Interviewer: The starting design is a 63-residue minibinder with this sequence: MMTFEEKVEQMTIAELKVVLKEKQAELEEITAAFENGSATKKEAKEANDKAMTVAFEYAFSFQ

Its target is a DUF86 domain-containing protein, or possibly one domain of it: MKKDKAYLKDMLDAISDIEMFIAKVNEAEFHKNKEKKYAVVRALEIIGEAAKNLSKELRAKHKDIHWKDIAGMRDKLIHAYFGIKWELVWQTVKNKIPELKNHLLKISAEQNG

Predicted complex (target, then binder):
Amino acid sequence: MKKDKAYLKDMLDAISDIEMFIAKVNEAEFHKNKEKKYAVVRALEIIGEAAKNLSKELRAKHKDIHWKDIAGMRDKLIHAYFGIKWELVWQTVKNKIPELKNHLLKISAEQNG
Amino acid sequence: MMTFEEKVEQMTIAELKVVLKEKQAELEEITAAFENGSATKKEAKEANDKAMTVAFEYAFSFQ
């Protein structure tokens, strides 16, 4: 449980980084900015790695989150031979990451209570 | 005519689980065909993009 708090913080910190990277940036600007694209992918990798390290107990308690598939996201993003589907990365950070953030904040609050 | 992405967005979690397995199997088949020269890189990329689209939609489905 004490380790879980650190991994949850790592995930939330990476999400905060994503929010900063795409602040005041539309989709067209994102696609033209290689530095932001790679920074976002790195942050998603950190989220996946931290999710992988969460305890079995925490993951079983929150089975509405597909922890294994979030953890596997890194490998799917880095399929170098066929390239990254950047439209999917953008959709994920704009439309899905905010929902994950809300779930992680709730879980983090439970760890304190 | 709906795009594949639009179809995936309307799927239930149960449907996503089934389609994920289907697209992963199709990607495996097309990748092997690409490696032996019977499929193009474009066909392999399209299969990979579809598998990735379904995998991400499933990963970030919160129910």

How does the binder sit?

Designer: Mostly on its third helix. Binder F56 and F60 cover a hydrophobic patch around target M73, L77, L88 and I97. At one end, binder F34, A44 and N48 meet F82 in a target loop. At the other, the binder's tail runs past target D64 and H66. Binder E5 and E57 form salt bridges with target K85 and K96. All structures and outcomes here are computed, with each effect inferred by comparing predicted interfaces rather than measured.

Interviewer: What does Y to L at position 58 do?

Designer: The mutant is a better predicted binder and becomes the baseline. In helix 3, leucine keeps the backbone hydrogen bond to target H66 and the packing on D69, but gives up tyrosine's packing on H66. Elsewhere, binder N48 gains a hydrogen bond to target G83 and binder M52 reaches target I84 and K85, while binder F34 leaves target Y81. The smaller side chain may let the helix settle differently.

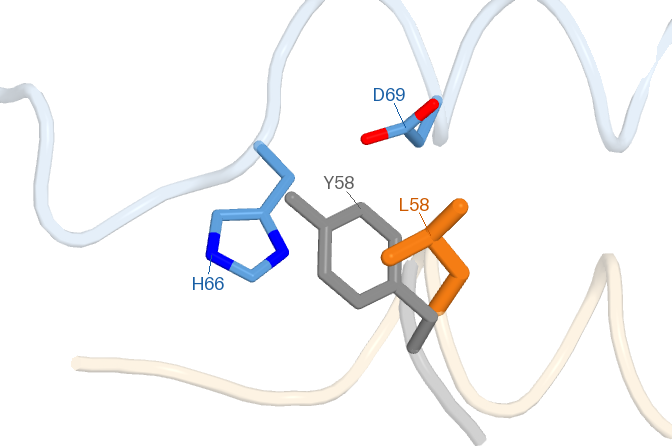
Y to L at position 58 beside target H66 and D69, with the old side chain gray, the new one orange and target residues blue. Dashes in these pictures mark polar contacts in a single prediction; the text follows the consensus of the predictions, so the two can differ.

Interviewer: What about E to N at position 35, K to F at 41 and N to Q at 48?

Designer: Predicted affinity increases, and all three carry forward. In helix 3, F41 rests against target F82, which lysine only grazed. The longer Q48 adds packing on target A80 and hydrogen bonds to the backbone of Y81 and F82, keeping the one to G83. Position 35 has no lasting target contact either way. Aromatic packing and an amide matched to exposed backbone are both plausible gains, but this mutant cannot separate them.

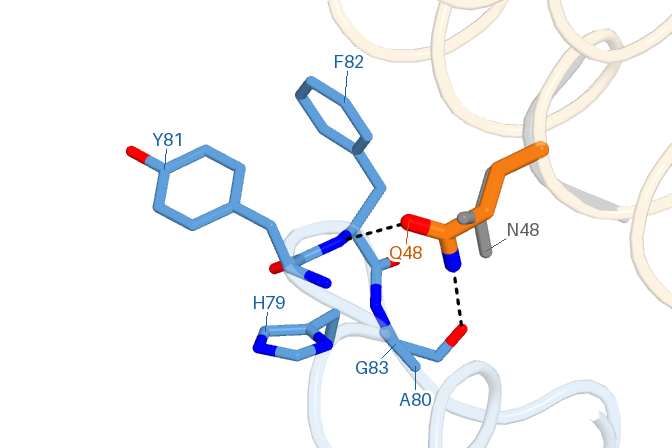
N to Q at position 48 beside the target stretch from H79 to G83.

Interviewer: And reversing just one, F to K at position 41?

Designer: That ranks far worse, so F41 stays. The ring's packing on target F82 gives way to a complex that cannot be placed reliably. Earlier designs did dock with lysine here, so the ring appears crucial in this particular baseline.

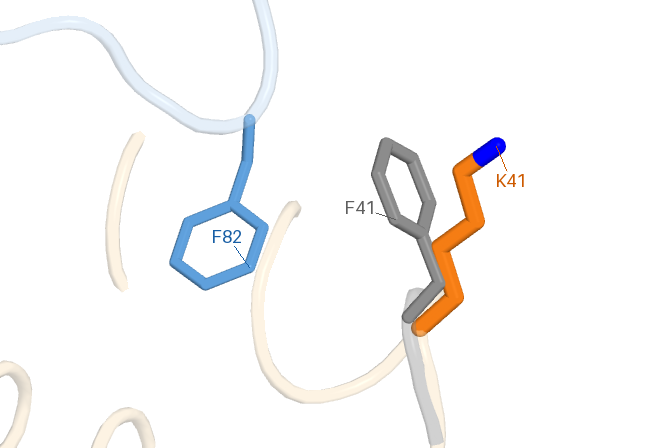
F to K at position 41, overlaid on the baseline pose near target F82.

Interviewer: How does E to W at position 57 fare?

Designer: It is predicted to bind worse, and glutamate remains. Tryptophan lies against target K96 but cannot form the salt bridge. Pairing with the lysine's charge seems worth more than covering its hydrocarbon stem.

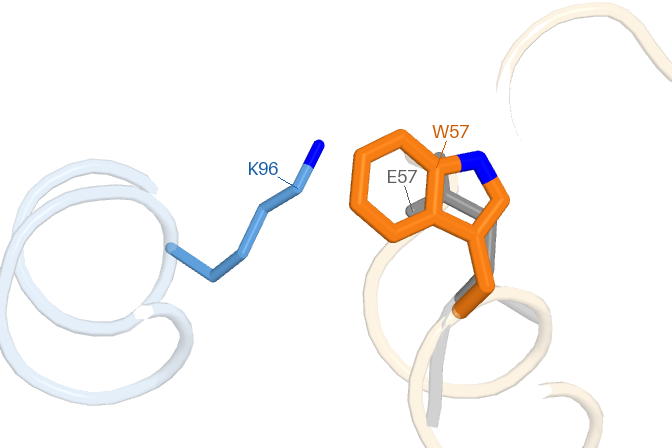
E to W at position 57 beside target K96.

Interviewer: Take F to I at position 41, D to L at 49 and Q to M at 63.

Designer: Predicted affinity decreases sharply, and the baseline holds. I41 still touches target F82, L49 still touches K85, and M63 only brushes D64 and H66. Binder Q24 gains packing on target K76, but binder T53 loses its hydrogen bond to target K85. Losing the ring, or the negative charge near K85, could each contribute.

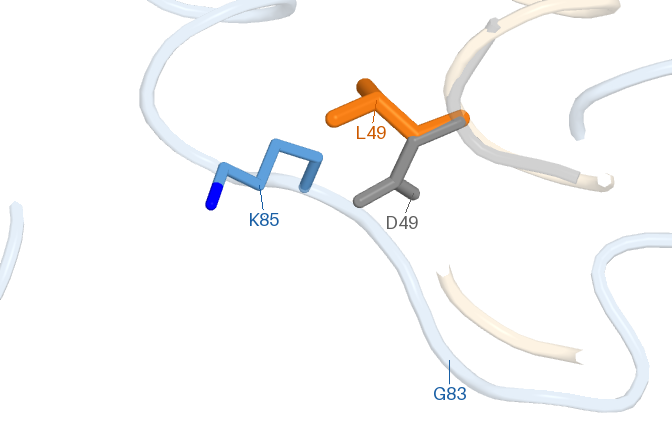
D to L at position 49 near target G83 and K85.

Interviewer: What happens with A to W at position 44?

Designer: It is a much poorer predicted binder, with no dependable docking, so alanine stays. Its methyl group in helix 3 sits against target F82, and there is probably no room for a bulky indole.

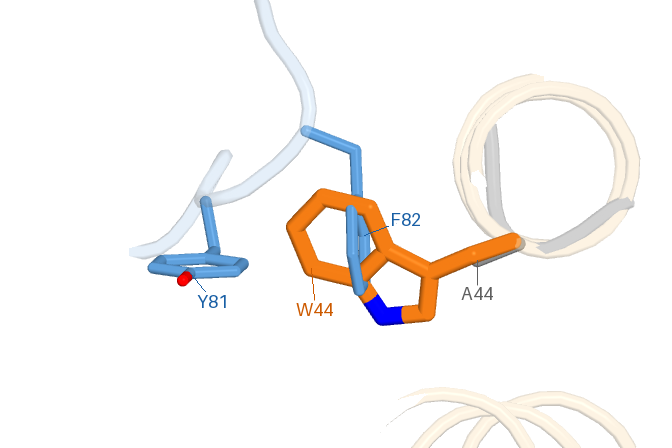
A to W at position 44, overlaid on the baseline pose near target Y81 and F82.

Interviewer: And F to H at position 41, F to W at 60 and S to H at 61?

Designer: This mutant ranks far worse and is dropped. In the baseline, F41 meets target F82, F60 nestles among M73, T92, K96 and I97, and S61 makes a backbone hydrogen bond to H66. The mutant's placement is too uncertain to show which of these suffers.

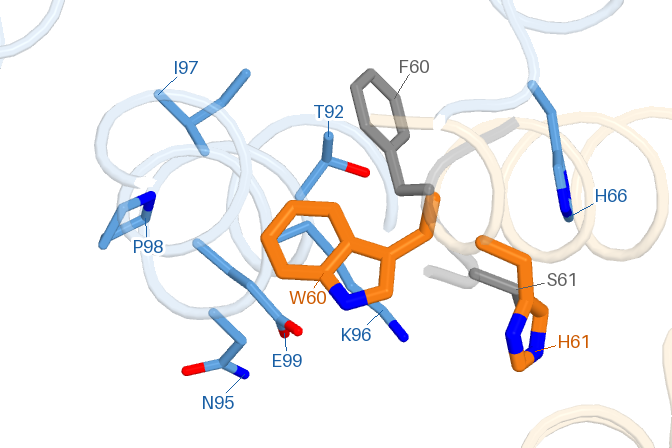
F to W at position 60 and S to H at 61, overlaid on the baseline pose near target H66, T92, K96 and I97.

Interviewer: What of F to M at position 34, F to Y at 41 and Q to L at 48?

Designer: They are predicted to diminish binding greatly, and none is kept. All three original residues touch target F82, and the mutant has no trustworthy pose. Leucine cannot make glutamine's side-chain hydrogen bonds to the loop, a plausible cost, though both phenylalanines change too.

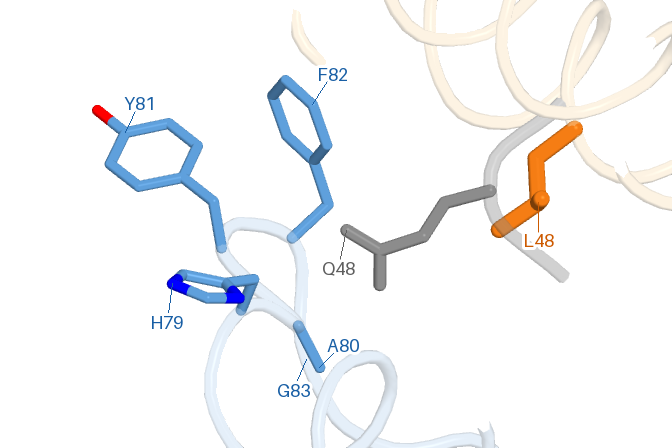
Q to L at position 48, overlaid on the baseline pose beside target H79 to G83.

Interviewer: Consider A to T at position 44, L to V at 58 and F to W at 60.

Designer: The mutant is predicted to bind far worse, leaving the baseline unchanged. These positions face target F82, D69 and the patch around M73, respectively, but no reliable new contacts emerge. Threonine and valine branch close to the backbone and tend to suit helices poorly, while tryptophan may crowd the patch. No single cause is isolated.

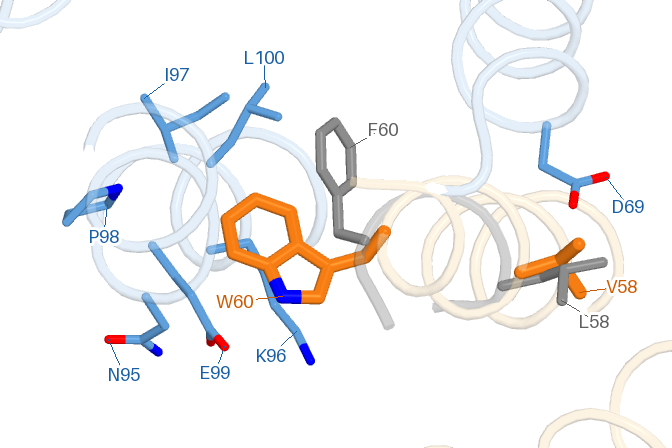
F to W at position 60 and L to V at 58, overlaid on the baseline pose near target D69, K96, I97 and L100.

Interviewer: How about E to H at position 57, A to G at 59 and F to H at 62?

Designer: Predicted affinity decreases steeply, so these are discarded, and the docking is again uncertain. The mutations remove the acid paired with target K96, the methyl against D69 and I70, and the hydrophobic ring beside L100 and H103. Glycine may also loosen the helix.

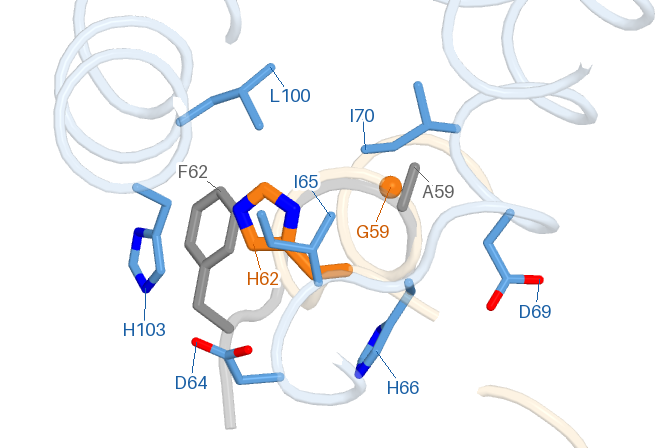
F to H at position 62 and A to G at 59, overlaid on the baseline pose near target I65, D69, I70, L100 and H103.

Interviewer: What comes of E to D at position 5, Q to D at 24 and Q to N at 63?

Designer: Together they are predicted to boost binding, making a new baseline. In helix 1, D5 keeps the salt bridge to target K85. In helix 2, D24 turns a hydrogen bond with target K76 into a salt bridge. Terminal N63 forms a backbone-to-backbone hydrogen bond with target D64, which glutamine hardly touched. The new charge pair is an appealing explanation, though the credit is shared.

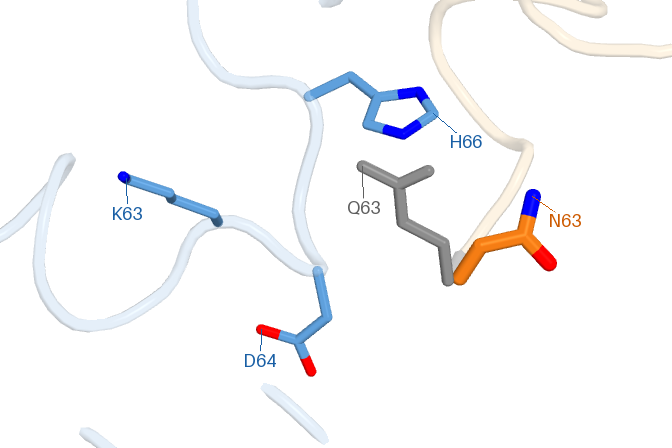
Q to N at position 63 beside target K63, D64 and H66.

Interviewer: Then D to V at position 24?

Designer: That is a far poorer predicted binder, and aspartate stays. Valine scarcely reaches target K76, so the salt bridge disappears, as does binder M52's packing on that lysine. K76 seems to need a polar partner here.

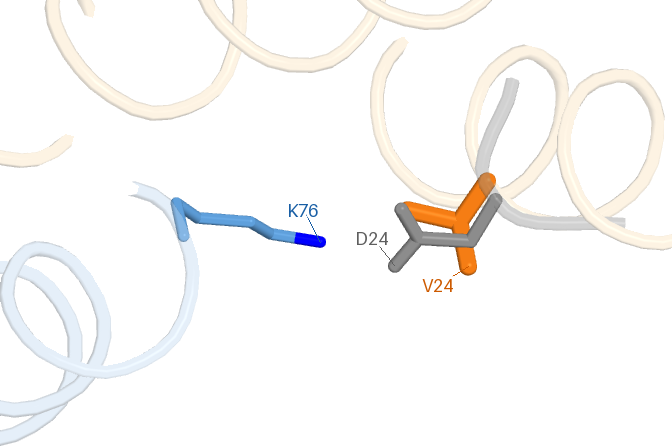
D to V at position 24 beside target K76.

Interviewer: And D to E at the same position?

Designer: It ranks about the same, so the baseline keeps D24. Glutamate preserves the salt bridge and also packs against target K76. Binder M52 loses its K76 contact here too, which suggests that valine's problem lies mainly in the missing polar interaction. Either acid length seems to serve.

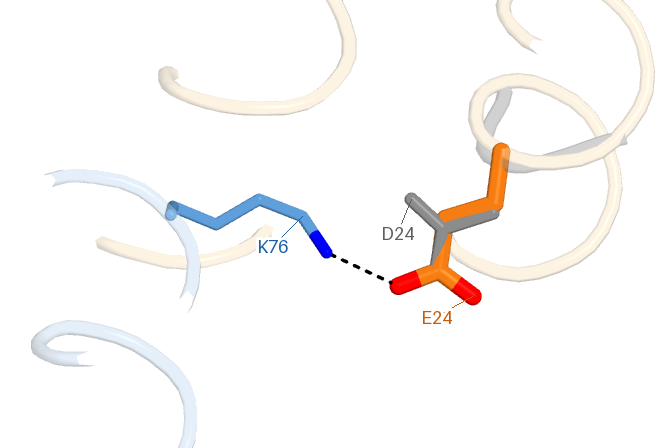
D to E at position 24 beside target K76.

Interviewer: What does F to W at position 62 bring?

Designer: Predicted binding is essentially unchanged, and F62 is retained. Tryptophan keeps the packing on target E99, L100 and H103, and adds I65 and a hydrogen bond to E99. Binder N63 also gains a hydrogen bond to the backbone of target K63. The tail seems to accommodate a larger ring, but the contacts do not explain why it earns nothing.

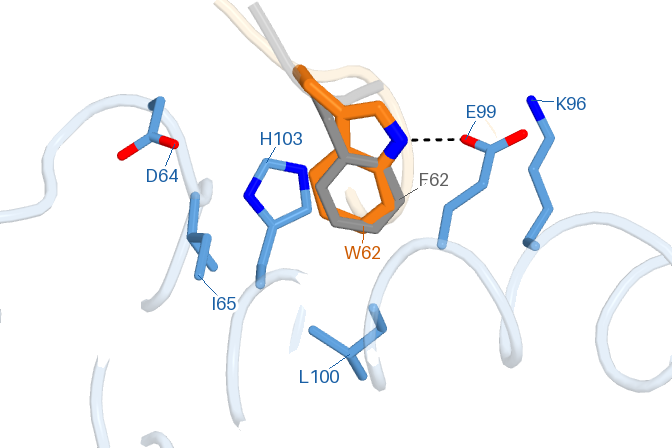
F to W at position 62 among target I65, E99, L100 and H103.

Interviewer: And F to W at position 56?

Designer: The mutant ranks worse, so phenylalanine remains. Tryptophan keeps contact with target M73, L77, L88 and T92 and extends to L44 and V89. Touching more does not guarantee a better fit, and the larger ring may strain the packing of this central patch.

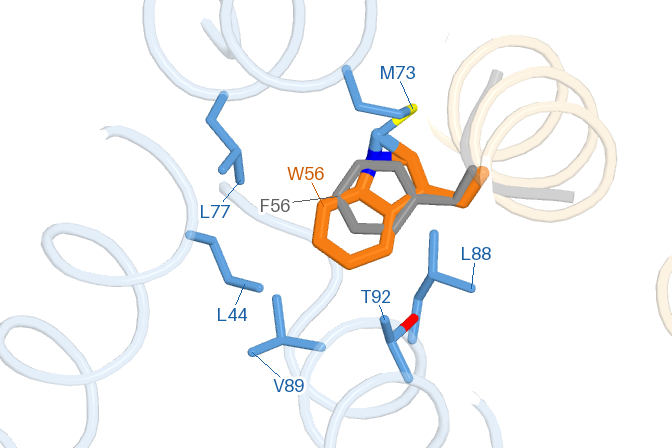
F to W at position 56 among target L44, M73, L77, L88, V89 and T92.

Interviewer: What about I to S at position 13, T to I at 31 and Q to N at 48?

Designer: They are predicted to diminish binding and are not adopted. In helix 2, S13 loses most of isoleucine's contact with target H66, while I31 adds Y81 to its packing on F82. The shorter N48 loses target A80 and the hydrogen bonds to Y81 and F82, keeping the one to G83. The losses at 13 and 48 may together outweigh the added packing.

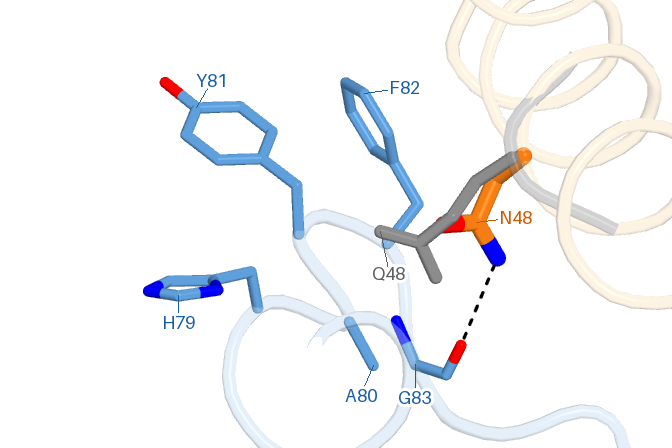
Q to N at position 48 beside target H79 to G83.

Interviewer: Which design comes out best overall?

Designer: The one carrying D5, D24, N35, F41, Q48, L58 and N63. It is a far better predicted binder than the start, with a confidently modelled interface: MMTFDEKVEQMTIAELKVVLKEKDAELEEITAAFNNGSATFKEAKEAQDKAMTVAFELAFSFN

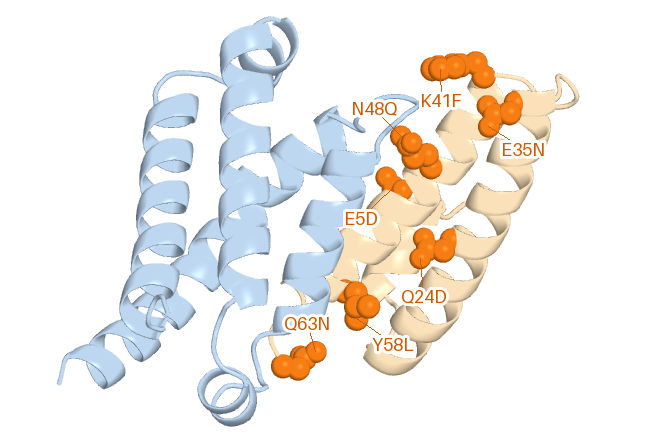
The whole final complex, with the target pale blue, the binder pale orange and side chains that differ from the start as orange spheres.

Interviewer: So what does this target want from a binder?

Designer: The predictions favor surrounding target F82 with a phenylalanine at binder position 41, a small residue at 44 and, less certainly, a glutamine at 48 to reach the loop's backbone. The central hydrophobic patch suits F56 and F60, with leucine preferred over tyrosine at 58. Target K76 and K96 favor acids at 24 and 57, and K85 pairs with another at 5. The tail keeps backbone hydrogen bonds to target D64 and H66 and accepts phenylalanine or tryptophan at 62. The predictions argue against lysine at 41, tryptophan at 44 or 56, and trading the acids at 24 or 57 for hydrophobic side chains.